# Fitting a minibinder to a NUDIX domain

The starting design was a 67-residue minibinder with an N-terminal loop and two helices, set against a NUDIX domain-containing protein from Hyphomicrobiales.

Target sequence: MPSAPQRAVSAAIFDKGRFLLVRRGRPPAFGLYAFPGGRVEEGETLENAVRREVMEETGAMLREIRHVVDLEVGSEEEEQRIEFILSVHAAAFAGGTIQAGDDADAAGWFTIEEMEPLPLAGSVLEIARQLAAEPRPASNEDTPCSRSNSDGSITQ

Starting binder: QPFYEYNLKLHFDDPEIQKVYDEYYKRFQKVKKEYKASGEKDPKLREELKELFDDLVMIRMDYAQLQ

Computed backbone of the complex, before any changes:
Amino acid sequence: MPSAPQRAVSAAIFDKGRFLLVRRGRPPAFGLYAFPGGRVEEGETLENAVRREVMEETGAMLREIRHVVDLEVGSEEEEQRIEFILSVHAAAFAGGTIQAGDDADAAGWFTIEEMEPLPLAGSVLEIARQLAAEPRPASNEDTPCSRSNSDGSITQ
Amino acid sequence: QPFYEYNLKLHFDDPEIQKVYDEYYKRFQKVKKEYKASGEKDPKLREELKELFDDLVMIRMDYAQLQ
């Protein structure tokens, strides 16, 4: 009986024109920048895995987590068995102090232009470009009366 | 099915990535043999096996491509 595929999640987290990336600090992919993420644990929902992994790796709290795309990885033999699925999500930053966790060398915010010269994991740049090209969804932050760039945005 | 029975024999187009991946895959297989020889009970071997599994999976996920 084939087992269910192993699942991992990642989150493209957007805030103020930037995406949150981590730099891998473990071999063999160390030095690559990627969306934060990791494996889904037994019995864990995908949303809970996103929140847990992002908090562990970066300290970020999230809002508006949504699925974007599944990337199927692994054996594609004649039986078309998929061993691994990476479920990529998008989210809005909801607060927290960004600090690289034990498994990452660095965590930080990058514009797409800043990403272009970086050594990036797989489809990070393509996904970021697609998300940045999306119309902004209607929300309570679309009001012109808001002072969204108040004094609190001076330092992070 | 235990996590260490998943098929981790993978191909990468970049030969430098393939070389490093294959080195970690060989280490994973060696630790798996040692763990099974212990009766699948040694907690230090199990933790090492889990770390290698997680590393191998995430390397593959980092190179996953958008279709």

Helix 2 supplied most of the interface. Its Phe53, Val57 and Met61 lay against the target's strands, while Asp54, Asp55 and Asp62 formed salt bridges with target Arg39, Arg26 and Arg24, respectively. Helix 1 met a target loop at Pro27 and Pro28.

All structures and binding effects here were computed and would need experiments to confirm them. Each candidate was built from and compared with the template, the best design up to that point.

## Helix 2 and the target's strands

The first candidate, K50R, was predicted to be harmless. Lysine and arginine both put a positive charge near target Arg39, so the likely repulsion remained. The template stayed as it was.

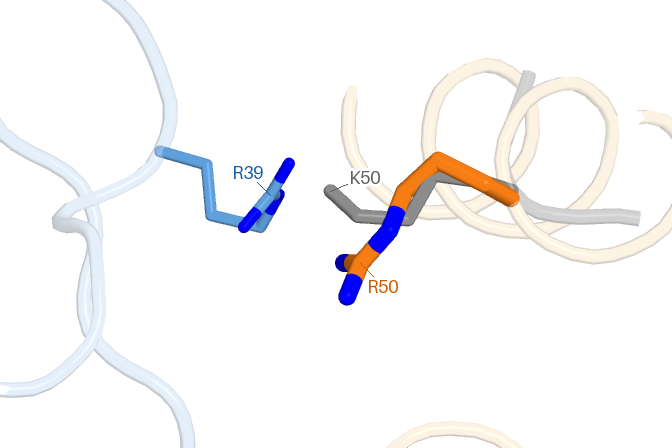
K50R beside target Arg39, with the old side chain gray, the new one orange and target residues blue. In every panel, a dashed line is a polar contact in that particular model; only those that persist from model to model count as bonds in the text.

Y6W + M61D + A64G was predicted to bind more weakly and was set aside. With no reliable pose, its contacts were unknown. Binder Tyr6 had hydrogen-bonded to target Ala4 and Gln6, Met61 had rested on Ala8, Phe84 and Leu86, and Ala64 on Leu71. A charge on that nonpolar patch, or a glycine loosening the helix, could have been costly.

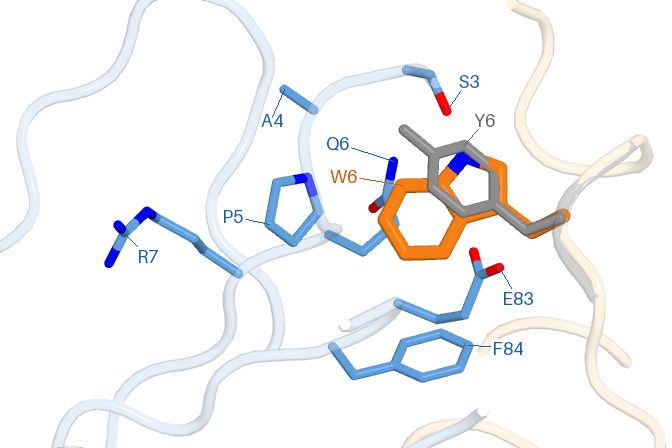
Y6W, overlaid on the template's pose, near target Ala4, Gln6 and Phe84.

With Y24F + F53L + D54F, predicted affinity held steady and the template was retained. The pose shifted, but Phe24 still met the target's two prolines. Leu53 only grazed the target, while Phe54 exchanged a salt bridge for packing against target Ala8, Arg39 and Phe84. Gains and losses may have cancelled.

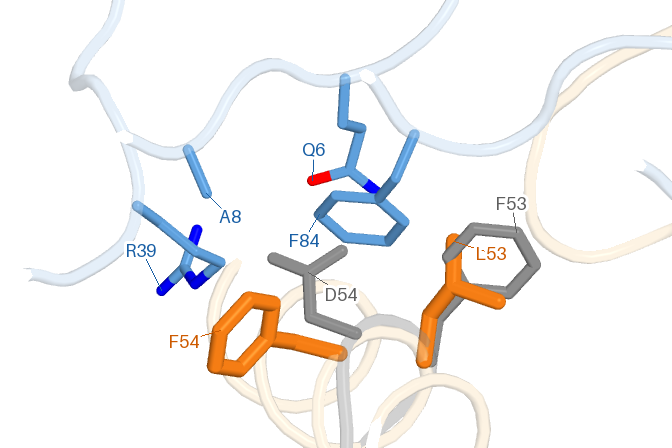
D54F and F53L near target Gln6, Ala8, Arg39 and Phe84, with the old binder overlaid on the new pose.

Y6I + D54Y + A64H was predicted to be harmful and was dropped. It could not be placed reliably. It removed the hydrogen-bonding side chain at position 6 and the charge facing target Arg39, and added bulk beside target Leu71, but these effects could not be separated.

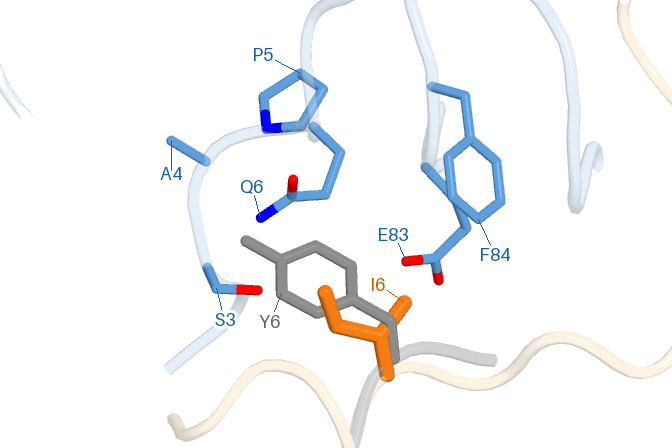
Y6I, overlaid on the template's pose, near target Ala4, Gln6 and Phe84.

Predicted affinity rose sharply with V57I + R60M + M61I, which became the template. Ile57 kept valine's contacts with target Arg39 and Phe84. Met60 touched target Val73, as arginine had, and also reached Phe84, while Ile61 lay on Ala8, Gly38 and Leu86. The binder's loop gained polar bonds from Asn7 to target Glu83 and from Lys9 to Glu76, although Asp54 lost its salt bridge. A more hydrophobic helix face plausibly suited these strands, but no substitution could be credited alone.

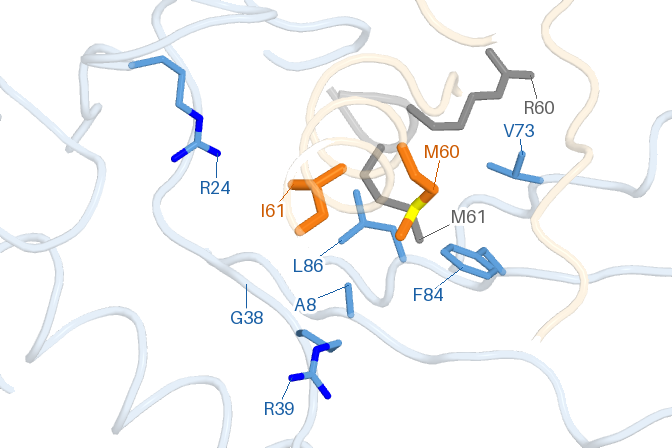
M61I and R60M among target Ala8, Gly38, Val73, Phe84 and Leu86.

## The binder's loop and the target's Arg24 region

K50R + M58F + I61M left predicted affinity about level and was not adopted. In a shifted pose, Phe58 extended methionine's contact with target Arg24 to Pro28 and Ala29, and Met61 added target Gly37 and Phe84. Perhaps offsetting this, Arg50 sat near the like-charged target Arg39, and binder Asn7 lost its bond to Glu83.

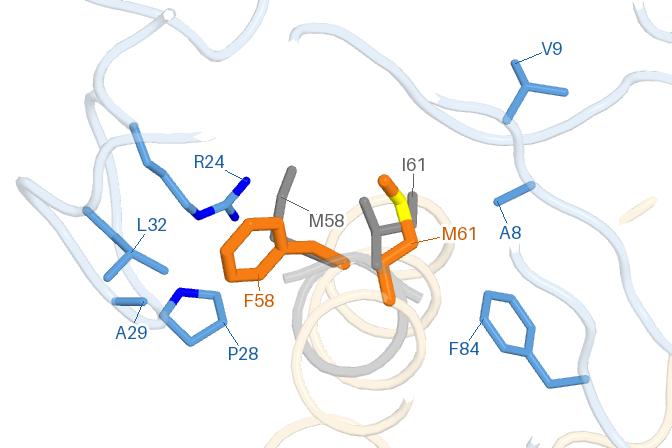
I61M and M58F near target Ala8, Arg24, Pro28, Ala29 and Phe84.

D14H + K50R + M58F was predicted to bind more weakly, so the template stood. Position 14 made no lasting target contact before or after. This time Phe58 reached only target Arg24, and Arg50 again approached Arg39. Binder Lys9 lost its bonds to target Glu76 and Leu10 left Val73, suggesting a looser loop.

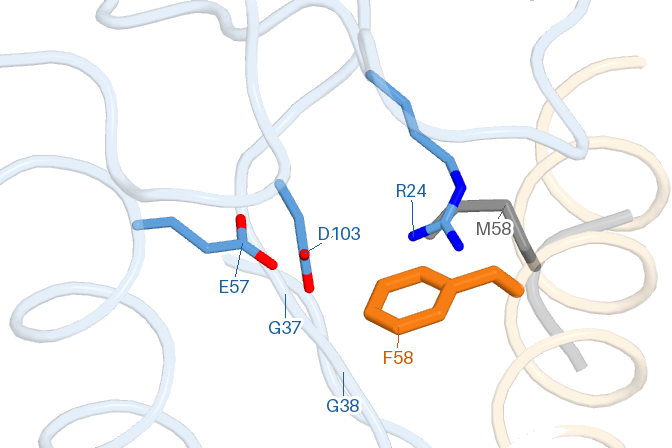
M58F near target Arg24, Gly37 and Gly38.

The single substitution F12L was predicted to be harmful and was discarded. Phenylalanine had covered target Val73, which the smaller leucine hardly reached. Binder Tyr24 also lost target Pro28, and Asp62 lost Ala121 and Gly122. Although other contacts formed, the ring seemed to help seat the binder.

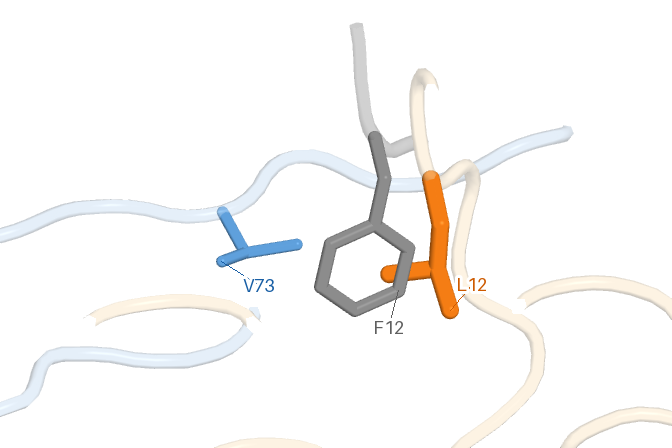
F12L beside target Val73.

Predicted affinity fell steeply with N7L + H11S + Y24F, which gave no dependable pose and was rejected. In the template, Asn7 had hydrogen-bonded to target Glu83, His11 had rested on Glu76 with a backbone bond to Gly74, and Tyr24 had touched Pro28. Since Y24F had been tolerated in an earlier combination, the loop substitutions were the likelier cause.

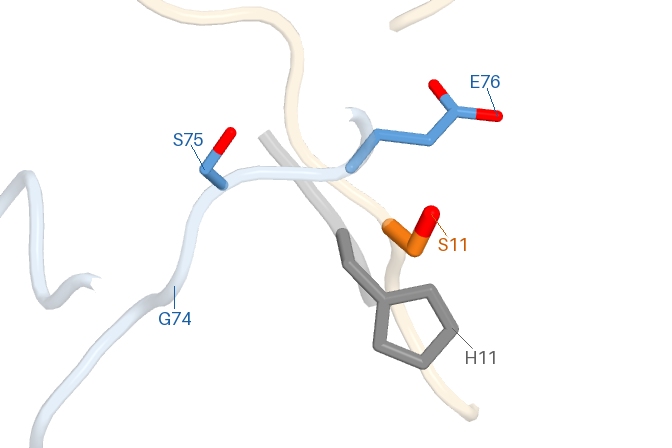
H11S, overlaid on the template's pose, near target Gly74, Ser75 and Glu76.

N7D + F28Y + K32R was predicted to bind more weakly and was not kept. Binder positions 28 and 32 had no lasting target contact in either form. Asp7 gave up asparagine's hydrogen bond to target Glu83, and Lys9 lost its salt bridge to Glu76. An added negative charge probably fitted poorly among these glutamates.

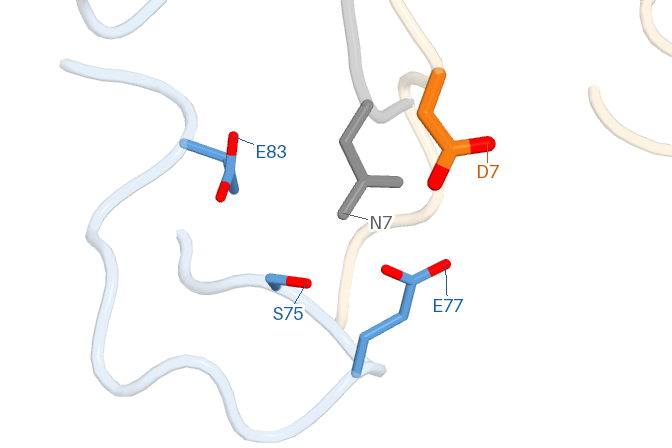
N7D near target Ser75, Glu77 and Glu83.

L10Y + Q65L + L66F was predicted to be very harmful, leaving the template in place. Leu10 had nestled against target Val73, Glu83 and Phe84, and Leu66 against a patch including Val69, Leu71 and Ile127, whereas Gln65 had only brushed the surface. Larger rings may not have fitted the two leucine sites, though no trustworthy pose emerged to show this.

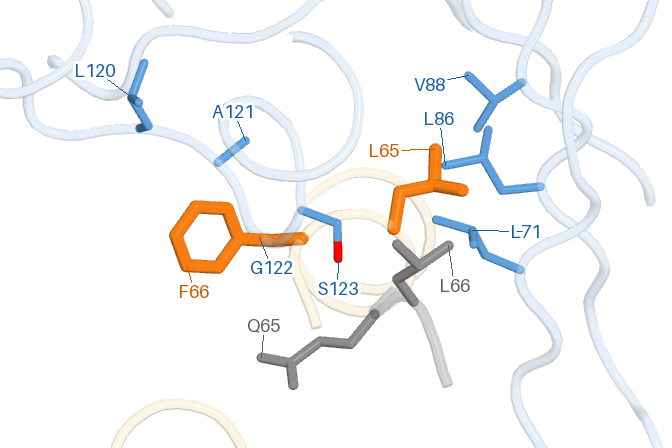
L66F and Q65L, overlaid on the template's pose, near target Leu71, Leu86 and Ser123.

L8T + V20S + M58F was predicted to bind more tightly and became the template. Thr8 gave up leucine's contact with target Phe84, and Ser20, like valine, only skimmed Pro28. As the pose shifted, Phe58 spread from target Arg24 across Pro28 and Ala29, and binder Asp54 and Asp55 formed salt bridges with Arg39 and Arg24. Asn7 lost its hydrogen bond, which was evidently dispensable here. A flat ring suits arginine and proline surfaces, but M58F had brought no net gain in two earlier candidates, so any benefit probably depended on the accompanying substitutions.

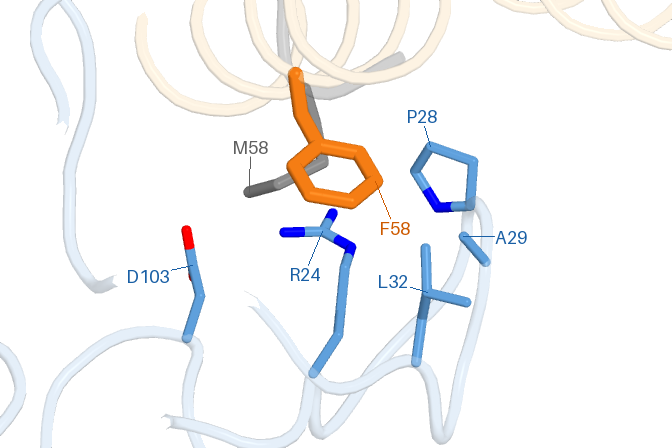
M58F against target Arg24, Pro28 and Ala29.

## Packing around Gln6, Ala8 and Pro28 of the target

Y6F + F58H + D62E was predicted to be harmless, and the template was unchanged. Phe6 met target Gln6 as tyrosine had. His58 hydrogen-bonded to target Arg24, perhaps compensating for lost packing on Pro28 and Ala29. Glu62, like the aspartate before it, made only glancing contact near target Leu32.

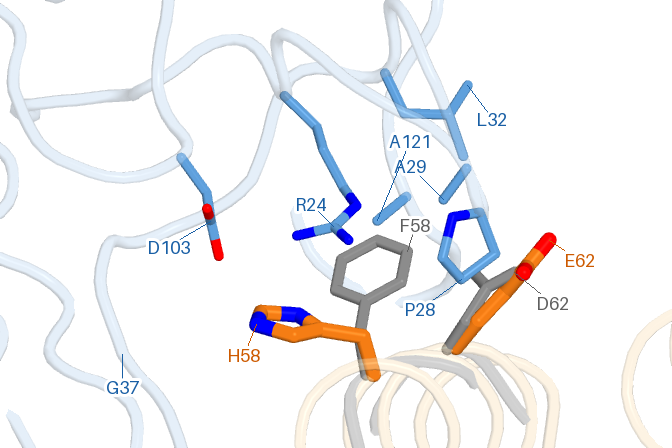
F58H and D62E near target Arg24, Pro28, Ala29 and Leu32.

Predicted affinity rose with I61M, which was carried into the template. Methionine kept isoleucine's contacts with target Ala8, Phe84 and Leu86 and added Gly38, while binder Gln65 gained a hydrogen bond to target Ser123. The flexible, unbranched chain probably fitted this surface better in the current pose. This restored the starting residue, suggesting that the earlier large gain had owed more to V57I, R60M or both.

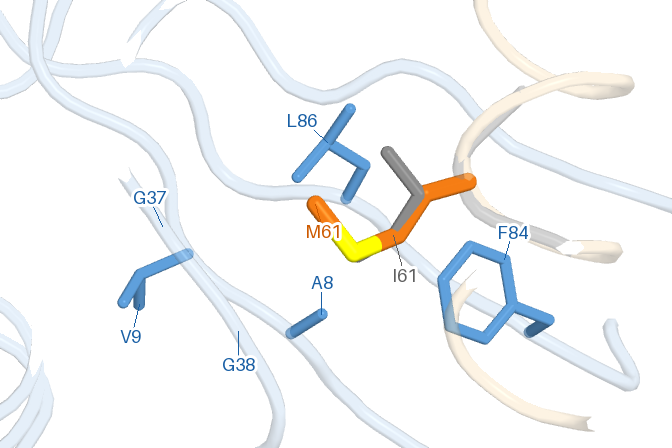
I61M among target Ala8, Gly38, Phe84 and Leu86.

Y24M was predicted to bind more weakly and was passed over. Tyrosine had lain against target Pro28, but methionine found no stable contact. Aromatic rings stack well on proline, which would also explain why phenylalanine had once preserved this contact.

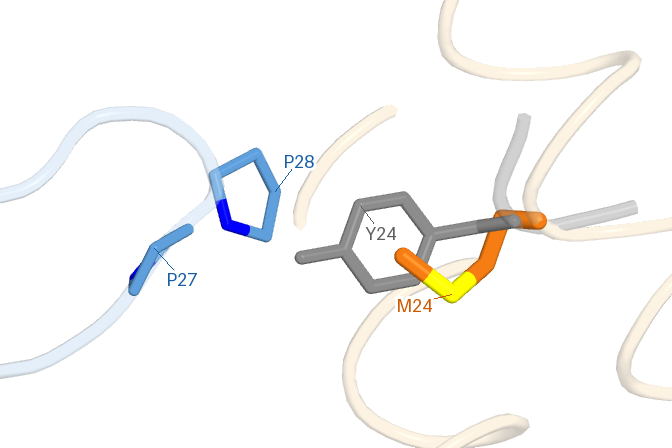
Y24M beside target Pro27 and Pro28.

With Y6W + F12Q + F53Y, predicted affinity fell heavily, and the template was kept. Trp6 lost target Gln6, and Gln12 lost phenylalanine's light touch on Val73. In a shifted pose, Tyr53 met target Met1 instead of Gln6 and Arg39, and binder Phe58 left Pro28 and Ala29. With all three positions dislodged, the damage could not be apportioned.

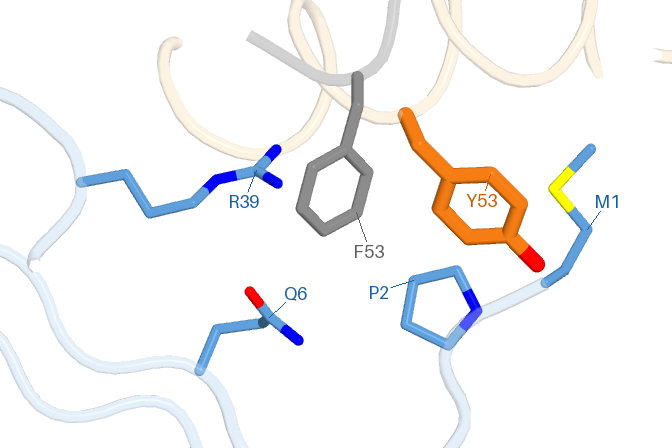
F53Y near target Met1, Gln6 and Arg39.

F53N alone was predicted to be severely harmful and was rejected. Phenylalanine had lain against target Gln6 and Arg39, whereas the small, polar asparagine scarcely reached Arg39. The pose moved, and binder Asp55 lost its salt bridge to target Arg24. Position 53 apparently needed nonpolar bulk, which leucine had partly supplied in an earlier candidate.

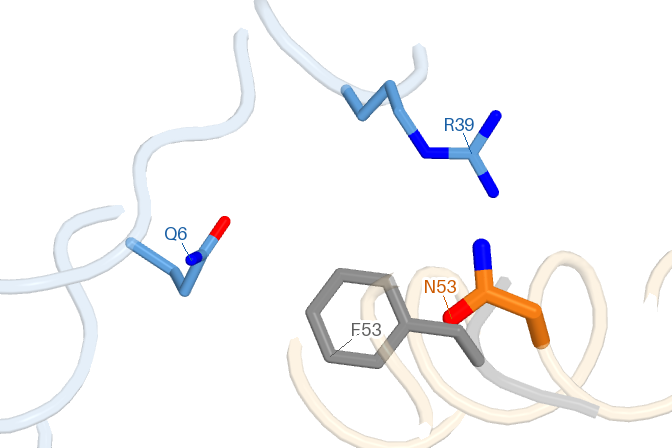
F53N beside target Gln6 and Arg39.

## What the target wants from a binder

The best design carried L8T + V20S + V57I + M58F + R60M. It had a confidently modelled interface and was predicted to bind much more tightly than the starting design.

Final binder: QPFYEYNTKLHFDDPEIQKSYDEYYKRFQKVKKEYKASGEKDPKLREELKELFDDLIFIMMDYAQLQ

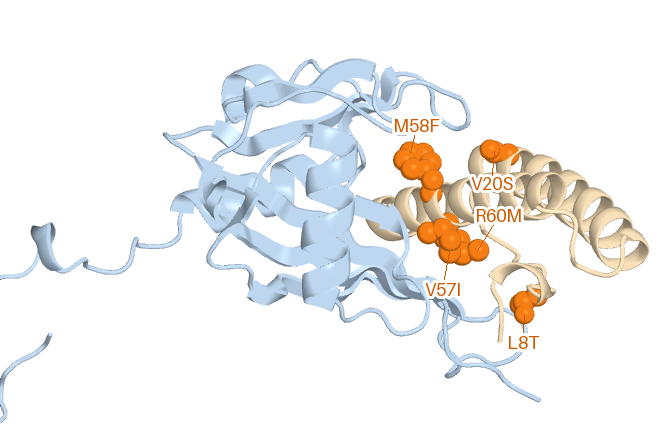
The final complex, with the target pale blue, the binder pale orange and side chains that differ from the start as orange spheres.

The predictions favored a hydrophobic face on helix 2: Phe53 against target Gln6 and Arg39, Ile57 and Met60 against Phe84, and a flexible Met61 over Ala8, Gly38 and Leu86. Single substitutions gave the clearest support to Phe53, Met61 and aromatic rings at binder position 24, on target Pro28, and position 12, near Val73, although that last contact had faded in the final model. Phe58 suited target Arg24 and Pro28 in some backgrounds, with histidine a possible alternative. Acidic Asp54 and Asp55 complemented the target's arginines, though the Asp54 salt bridge was not essential.

The predictions disfavored a small polar residue at binder position 53 and the loss of the ring at 12 or 24. More tentatively, because these came only in combinations, they argued against acids at 7 or 61, tryptophan at 6, and larger rings at 10 and 66.